Client: The target is a DUF4145 domain-containing protein from Oscillatoriales, possibly just one domain of it: MATNIENVKQKSTLKTWLTSQDNVEDIFFYDYPRRDQKDLREYLGRASEIIKLSAWETAIASAVFILEAIIPLMAEEHRIDFETKTPTEVLQIFYQKNLISLENRDTLSQGIALREAFMTKQETTQSNHDLAQRVLAIVANLFQTIANDD

The starting design is an 87-residue minibinder: MEEEEEEEGEEESEEEKKKFVKKYIKMLLVTWRVFIKIILDALFELLGEGKSKEEIQEVLRELLEEMRQAFKEIRKEFKKAMKKLKE

Predicted complex (target, then binder):
């Protein structure tokens, strides 16, 4: 608990860092430390536990976090250029290449939009619990396709 | 000739605004990812310690509120910087 609060307090230092223009130009939409499949599998389990706790906002946020780690792995497997594109743009390419269904692209895009609403507007929808479950199920299935190819 | 210079200067100003918006979006994404990783790691420890559902829900609510406060501060700084660009 106290350690997590101290990490949040370090955000004011990150804010100061971000007013420097040089650091943000090196950040891509997927600039997160490389993840192996063991870490992603554990995070999927943790997101599932968050849903059981009825913490739908945290669950959607966690599912989208895992999705954003899976997108580059899936794009690399299918030789899709992703680094300069937003997650929503890459999901459109996945749909165009028949890697995901239209329904799944739309559901994942709704999850991303809700996460962005939490970041900017704090507005929520009335069906967030249902959306969290659907997003996490799709993300788990995408992870299984990557893990089975190993 | 002055119109050409004004038009070129206006295009440079719009490119600066686009770069700044992109920088802001990237900053939000980095901040978001740090917070979500903290939440996911804390849940693992709390589950391992045998905390109750209510105790874990309270921790998650507290972390979510801290994340929202951090985003409010980032939005505040973004608005200040955008105001400066319009001057």

Where do they meet?

Consultant: The binder's second and third helices lie against a largely helical surface, including target residues Y43, R46, I50, L53, E57, F65 and M119. Every structure and binding effect here comes from computer prediction, with no laboratory measurement. Each trial modifies the best design so far, called the reference, and is compared with it.

Client: The first trial combines R33G, K53P and R68K. Binder R33 touches target Y32 and F65 and pairs with E68; binder K53 rests on target L53, and binder R68 pairs with target E57. Is this a stronger or weaker candidate?

Consultant: Weaker, the prediction says, and no reliable pose emerges. Glycine and proline both tend to destabilize helices, but no single substitution can be blamed.

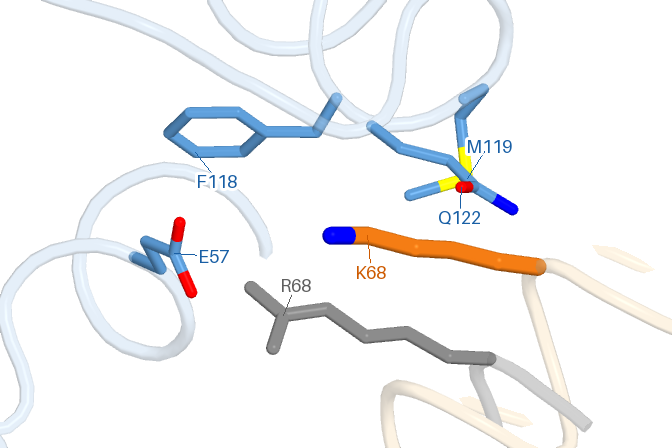
R68K near target E57, F118 and M119, with the old side chain gray, the new one orange and target residues blue. The close-ups each come from a single predicted structure, whose polar contacts are dashed; a bond that most other predictions lack is treated as absent in the text.

Client: Binder R75, in the third helix, hydrogen-bonds to the backbone of target M119 and leans on T120. Could R75P cost some grip?

Consultant: Yes, the predicted grip loosens greatly, leaving the binder's placement uncertain. Proline cannot donate that hydrogen bond and probably distorts the helix too.

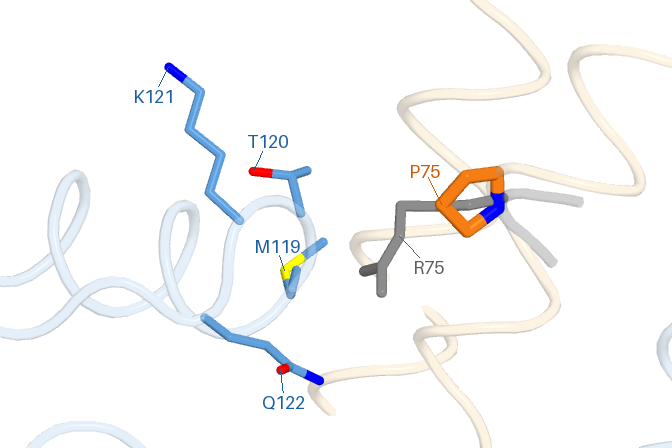
R75P, overlaid on the reference pose, near target M119, T120 and K121.

Client: Binder D41, in the second helix, hydrogen-bonds to target Y43 and forms a salt bridge with R46. Does D41N bring stronger binding?

Consultant: No, predicted binding roughly matches the reference, which stays. The binder adopts a different pose, where the neutral asparagine has no lasting contact. That rearrangement may offset the lost bonds.

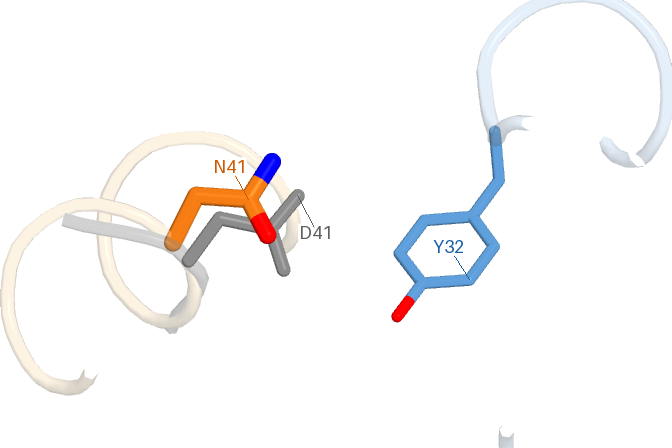
D41N near target Y32, with the old binder overlaid on the new pose.

Client: Binder E73, in the third helix, forms a salt bridge with target K15. Your verdict on E73G: help, hindrance or neither?

Consultant: Neither, in the model, so it is not kept. The pose shifts and glycine makes no stable contact. The bridge seems dispensable, as solvent-exposed charge pairs often are.

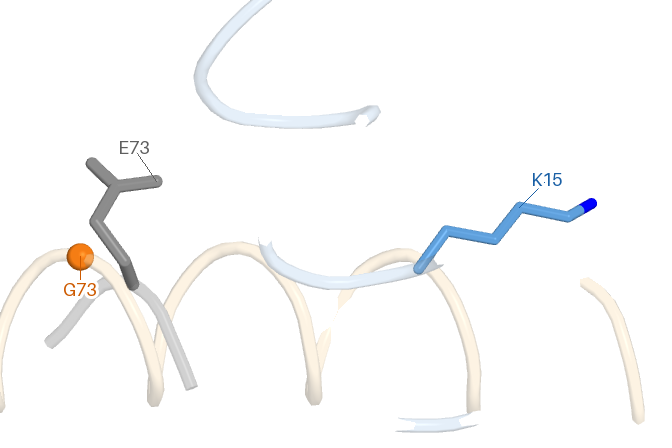
E73G near target K15.

Client: Binder L60, on the same helix, only grazes target I50, L53, A55 and T58. Claim: L60A binds better than the reference. Agree or disagree?

Consultant: Disagree; it is predicted to bind worse, with no dependable pose. Such light contacts hardly explain that, though leucine may fill space or support the binder's own fold.

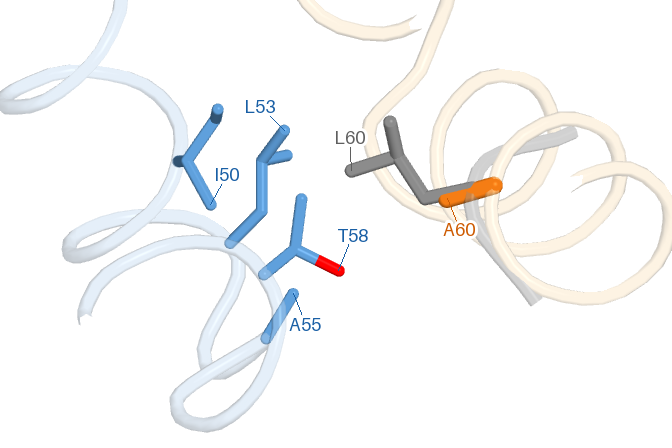
L60A, overlaid on the reference pose, near target I50, L53, A55 and T58.

Client: Now R68L alone, at the binder arginine that pairs with target E57. A stronger or weaker candidate?

Consultant: Weaker, it seems, and the model cannot place it with confidence. Leucine suits a helix but offers no positive charge to the glutamate, which may be the trouble.

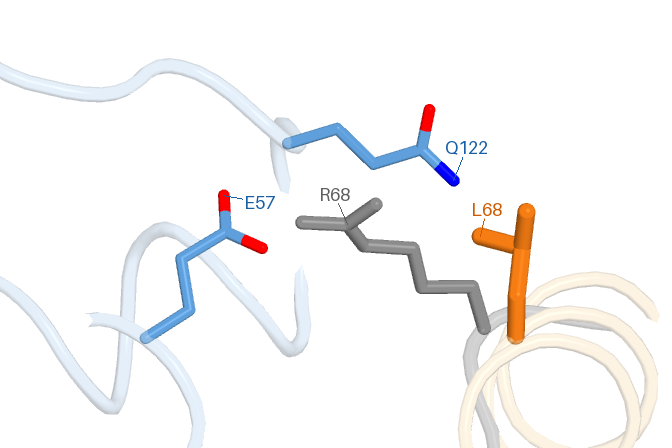
R68L, overlaid on the reference pose, near target E57 and Q122.

Client: Binder L28, in the second helix, sits against target M119. Could L28Y cost some grip?

Consultant: Yes, the modelled grip loosens and the pose becomes unclear. Leucine is a natural nonpolar partner for methionine, whereas tyrosine may be too bulky or polar here.

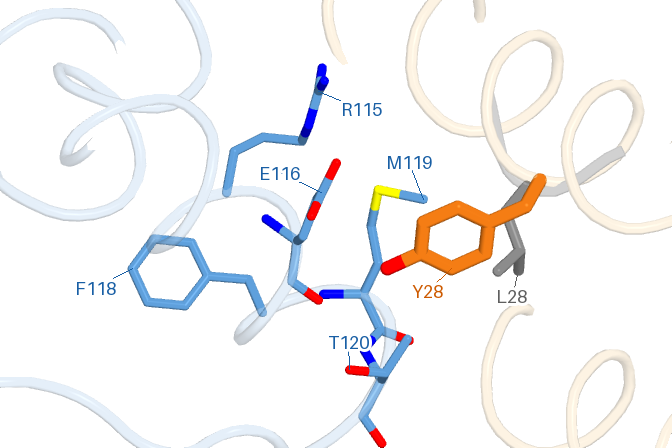
L28Y, overlaid on the reference pose, near target R115, F118 and M119.

Client: Binder L64, in the third helix, lies against target E57. Does L64Y strengthen binding?

Consultant: No, predicted binding weakens, without a trustworthy pose to inspect. Perhaps this arrangement cannot accommodate a ring tipped with a hydroxyl.

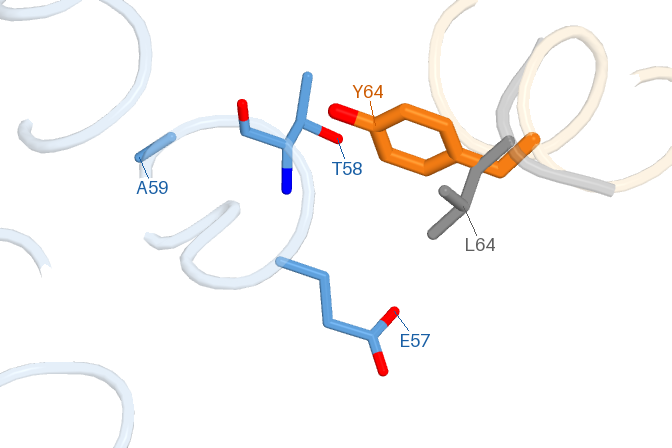
L64Y, overlaid on the reference pose, near target E57, T58 and A59.

Client: R68F puts an aromatic ring where the binder's arginine meets target E57. Help, hindrance or neither?

Consultant: A hindrance, by prediction, again with no settled pose. Like leucine, phenylalanine cannot form a salt bridge, so added nonpolar bulk seems no replacement for arginine.

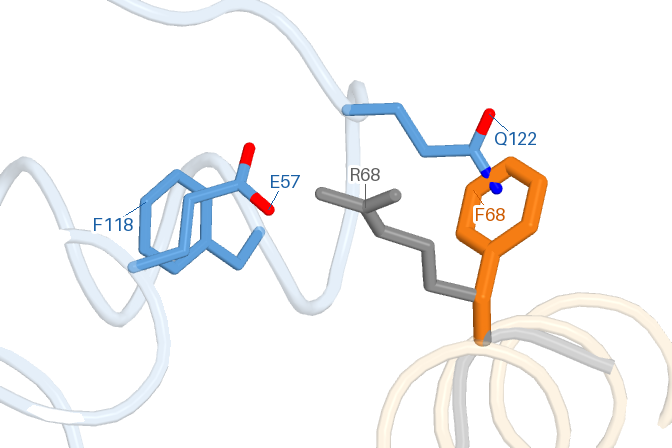
R68F, overlaid on the reference pose, near target E57, F118 and Q122.

Client: Binder L43, in the second helix, presses on target R46 and I50. Claim: L43V is the better binder. Do you agree?

Consultant: I agree; it is predicted to bind far better and becomes the reference. Valine keeps only the I50 contact, and the pose shifts. Binder R33 gains a hydrogen bond to the backbone of target F28, while binder V30 leaves target I27 and binder L64 leaves target E57. The shorter side chain may let the whole helix seat more comfortably.

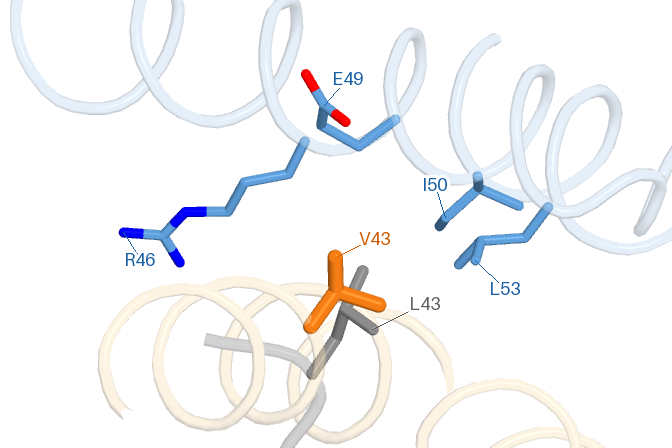
L43V near target R46, E49, I50 and L53.

Client: In this new reference, binder I36 on the second helix nestles against target A61, S62 and F65. Is I36Y a stronger or weaker candidate?

Consultant: Much weaker, the model suggests, and it finds no convincing pose. Isoleucine probably fits closely over those small alanine and serine side chains, leaving little room for tyrosine.

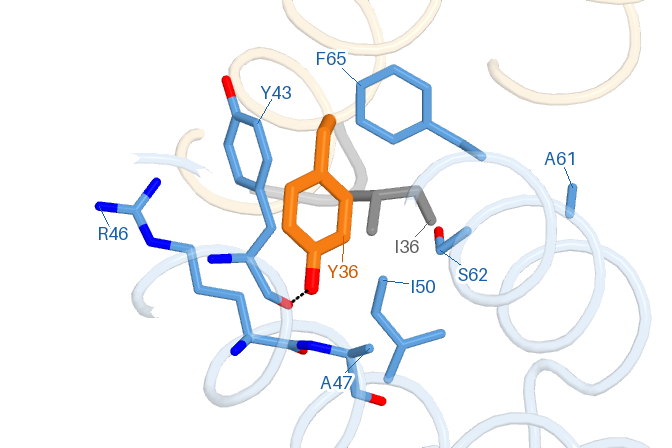
I36Y near target A61, S62 and F65.

Client: Binder R33, on that helix, now hydrogen-bonds to the backbone of target F28 and F29, touches Y30, D31 and F65, and pairs with E68. Could R33G alone cost some grip?

Consultant: Yes, a great deal of the predicted grip goes. Glycine just brushes target F65, and the pose shifts. Binder L40 trades target S62 and F65 for I50, while target M119 loses binder L29 and gains binder L64. Arginine's reach and charged tip probably anchor the helix to the target loop.

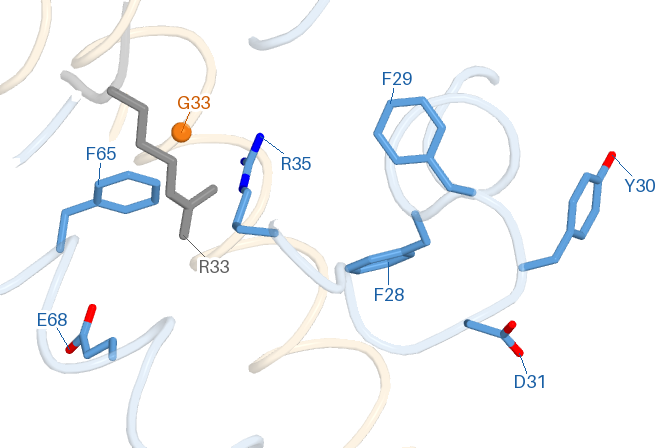
R33G near target F28, F29, Y30, D31, F65 and E68.

Client: Does R33L, putting a nonpolar side chain among those same partners, bring stronger binding?

Consultant: No, computed binding weakens. The binder takes a different pose, with leucine against target Y43. Leucine favors helices, so the losses at this position likely reflect arginine's missing polar bonds, beyond any flexibility from glycine.

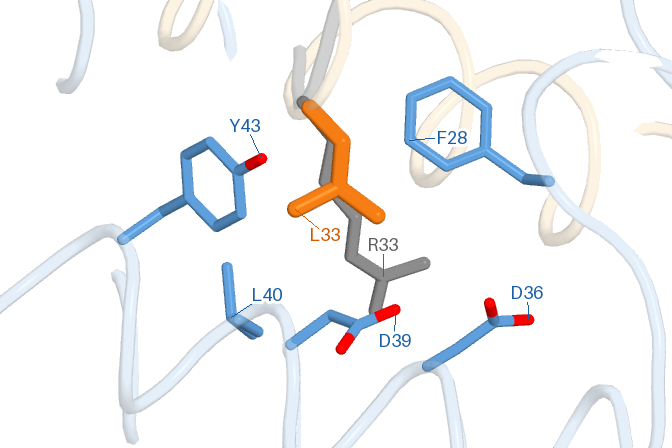
R33L near target F28, L40 and Y43, with the old binder overlaid on the new pose.

Client: Since L43V, binder R68 only skims target F118. What is your verdict on R68L in this setting?

Consultant: A large predicted hindrance, with no credible pose. That faint contact does not explain it. Arginine may contribute through longer-range attraction or the binder's own stability, so a salt bridge to target E57 is unlikely to be the whole story.

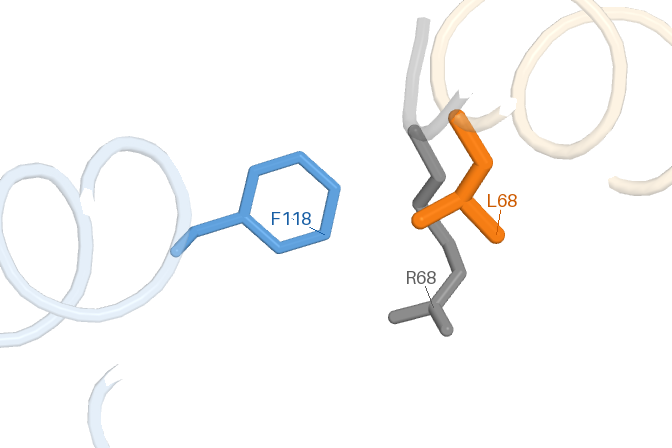
R68L, overlaid on the reference pose, near target F118.

Client: Binder L64 now lies lightly against target T58 and F118. Claim: L64F improves on the reference. Agree or disagree?

Consultant: Agree; it is predicted to bind better and is carried forward. The ring settles against target E57, T58 and F118, probably filling space that leucine leaves open. Binder K26 gains a salt bridge to target D31, and binder R33 moves its backbone bonding from target F28 and F29 to D31. Binder L29 trades target F29 for Y30. The contrast with L64Y could reflect either the hydroxyl or the pose change from L43V.

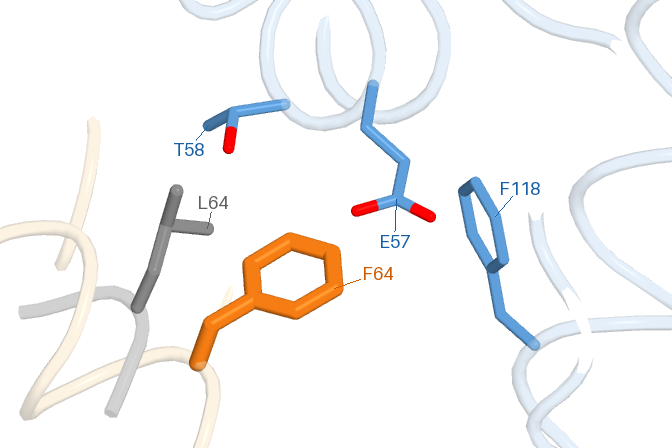
L64F near target E57, T58 and F118.

Client: Next come L29F, W32F and Q57K together. Binder L29 touches target Y30 and M119; binder W32 covers target A61, R115, F118 and M119; binder Q57 hydrogen-bonds to the backbone of target L53. A stronger or weaker candidate?

Consultant: Stronger, by prediction, and all three enter the reference. Binder F29 keeps leucine's partners and adds target R115, binder F32 meets target A61, F65 and R115, and binder K57 merely grazes target L53 and S54. As the pose shifts, binder L60 packs against target I50 and binder K26 loses its bridge. The two rings may share this surface better, but no substitution can be credited individually.

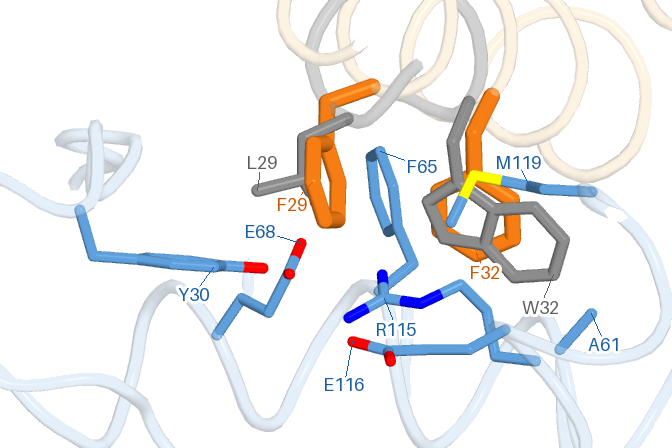
W32F and L29F near target Y30, A61, F65, R115 and M119.

Client: Binder F44, in the second helix, rests on target R46. Could F44I cost some grip?

Consultant: No, the modelled grip stays about as before, and the reference keeps F44. Isoleucine also rests on target R46, while binder K17 gains a bridge to target D22. Nonpolar contact seems sufficient here, with or without a ring.

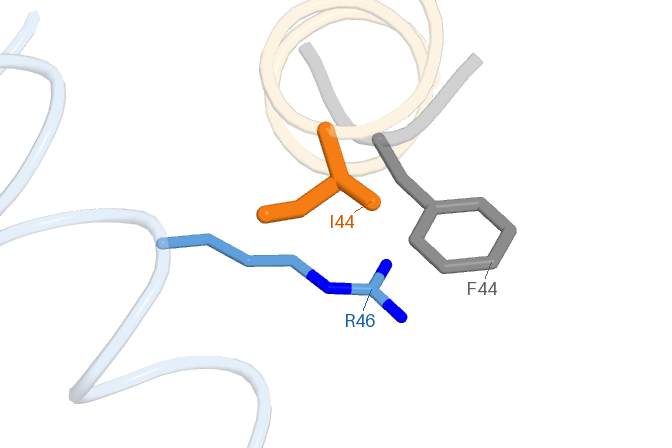
F44I near target R46.

Client: Binder L40, one turn earlier, fits against target Y43, R46 and F65. Does L40F bring stronger binding?

Consultant: No, predicted binding weakens sharply. The ring keeps those partners and adds target I50, S62 and a backbone hydrogen bond involving target R46. Yet the pose shifts and binder I36 loses target S62. Despite the extra contacts, the bulk may push the helix out of its best position.

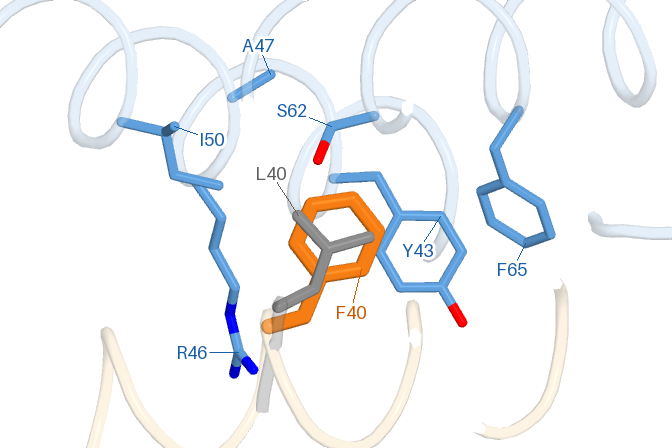
L40F near target Y43, R46, I50, S62 and F65.

Client: Binder K53, in the third helix, leans on target L53. Is K53R a help, a hindrance or neither?

Consultant: Neither, really, in the prediction, so lysine stays. Arginine keeps that contact and hydrogen-bonds to the backbone of target K52 in a shifted pose. Either long side chain seems adequate, and the added bond may do little better than water.

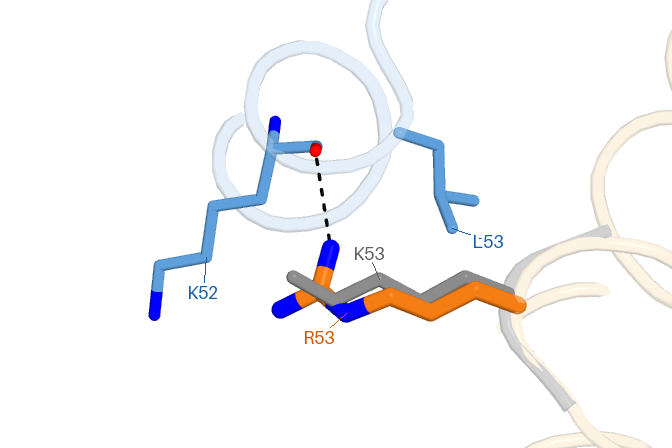
K53R near target K52 and L53, with the old binder overlaid on the new pose.

Client: Which design is best overall?

Consultant: The one carrying L29F, W32F, L43V, Q57K and L64F. It has a confidently modelled interface and is predicted to bind far better than the start: MEEEEEEEGEEESEEEKKKFVKKYIKMLFVTFRVFIKIILDAVFELLGEGKSKEEIKEVLRELFEEMRQAFKEIRKEFKKAMKKLKE

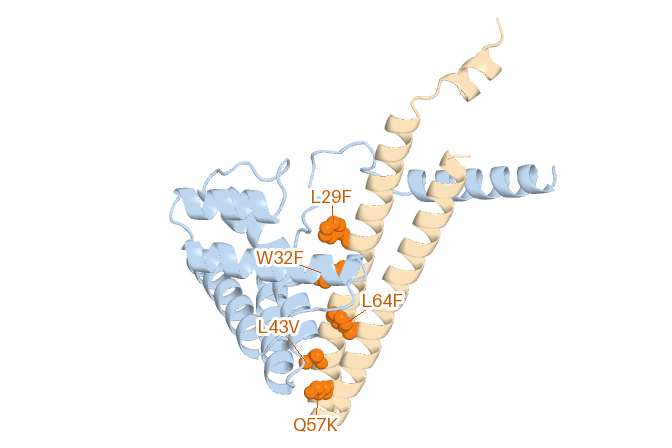
The final complex, with the target pale blue, the binder pale orange and side chains that differ from the start as orange spheres.

Client: What does this target want from a binder?

Consultant: The predictions favor closely sized nonpolar side chains along the binder's second helix: I36 against target A61, S62 and F65, L40 against target Y43, R46 and F65, and the smaller V43 against target I50. They favor binder F64 against target E57, T58 and F118, and leucine at binder positions 28 and 60, facing target M119 and I50. Binder F29 and F32, around target R115, are supported only as a package with K57.

They also favor three binder arginines. In the final model, R33 reaches the backbone of target D31 and pairs with E68, R68 again pairs with target E57, and R75 bonds to the backbone of target M119. Binder positions 41, 44, 53 and 73 tolerate N, I, R and G respectively, without predicted gain.

The models argue against aromatic bulk at binder positions 28, 36 and 40, alanine at 60, proline at 75, and glycine or leucine at 33. At 68 they disfavor nonpolar replacements, and at 64 tyrosine, at least in the starting design. Above all, they favor side chains that fit their space over those that simply touch more of the target.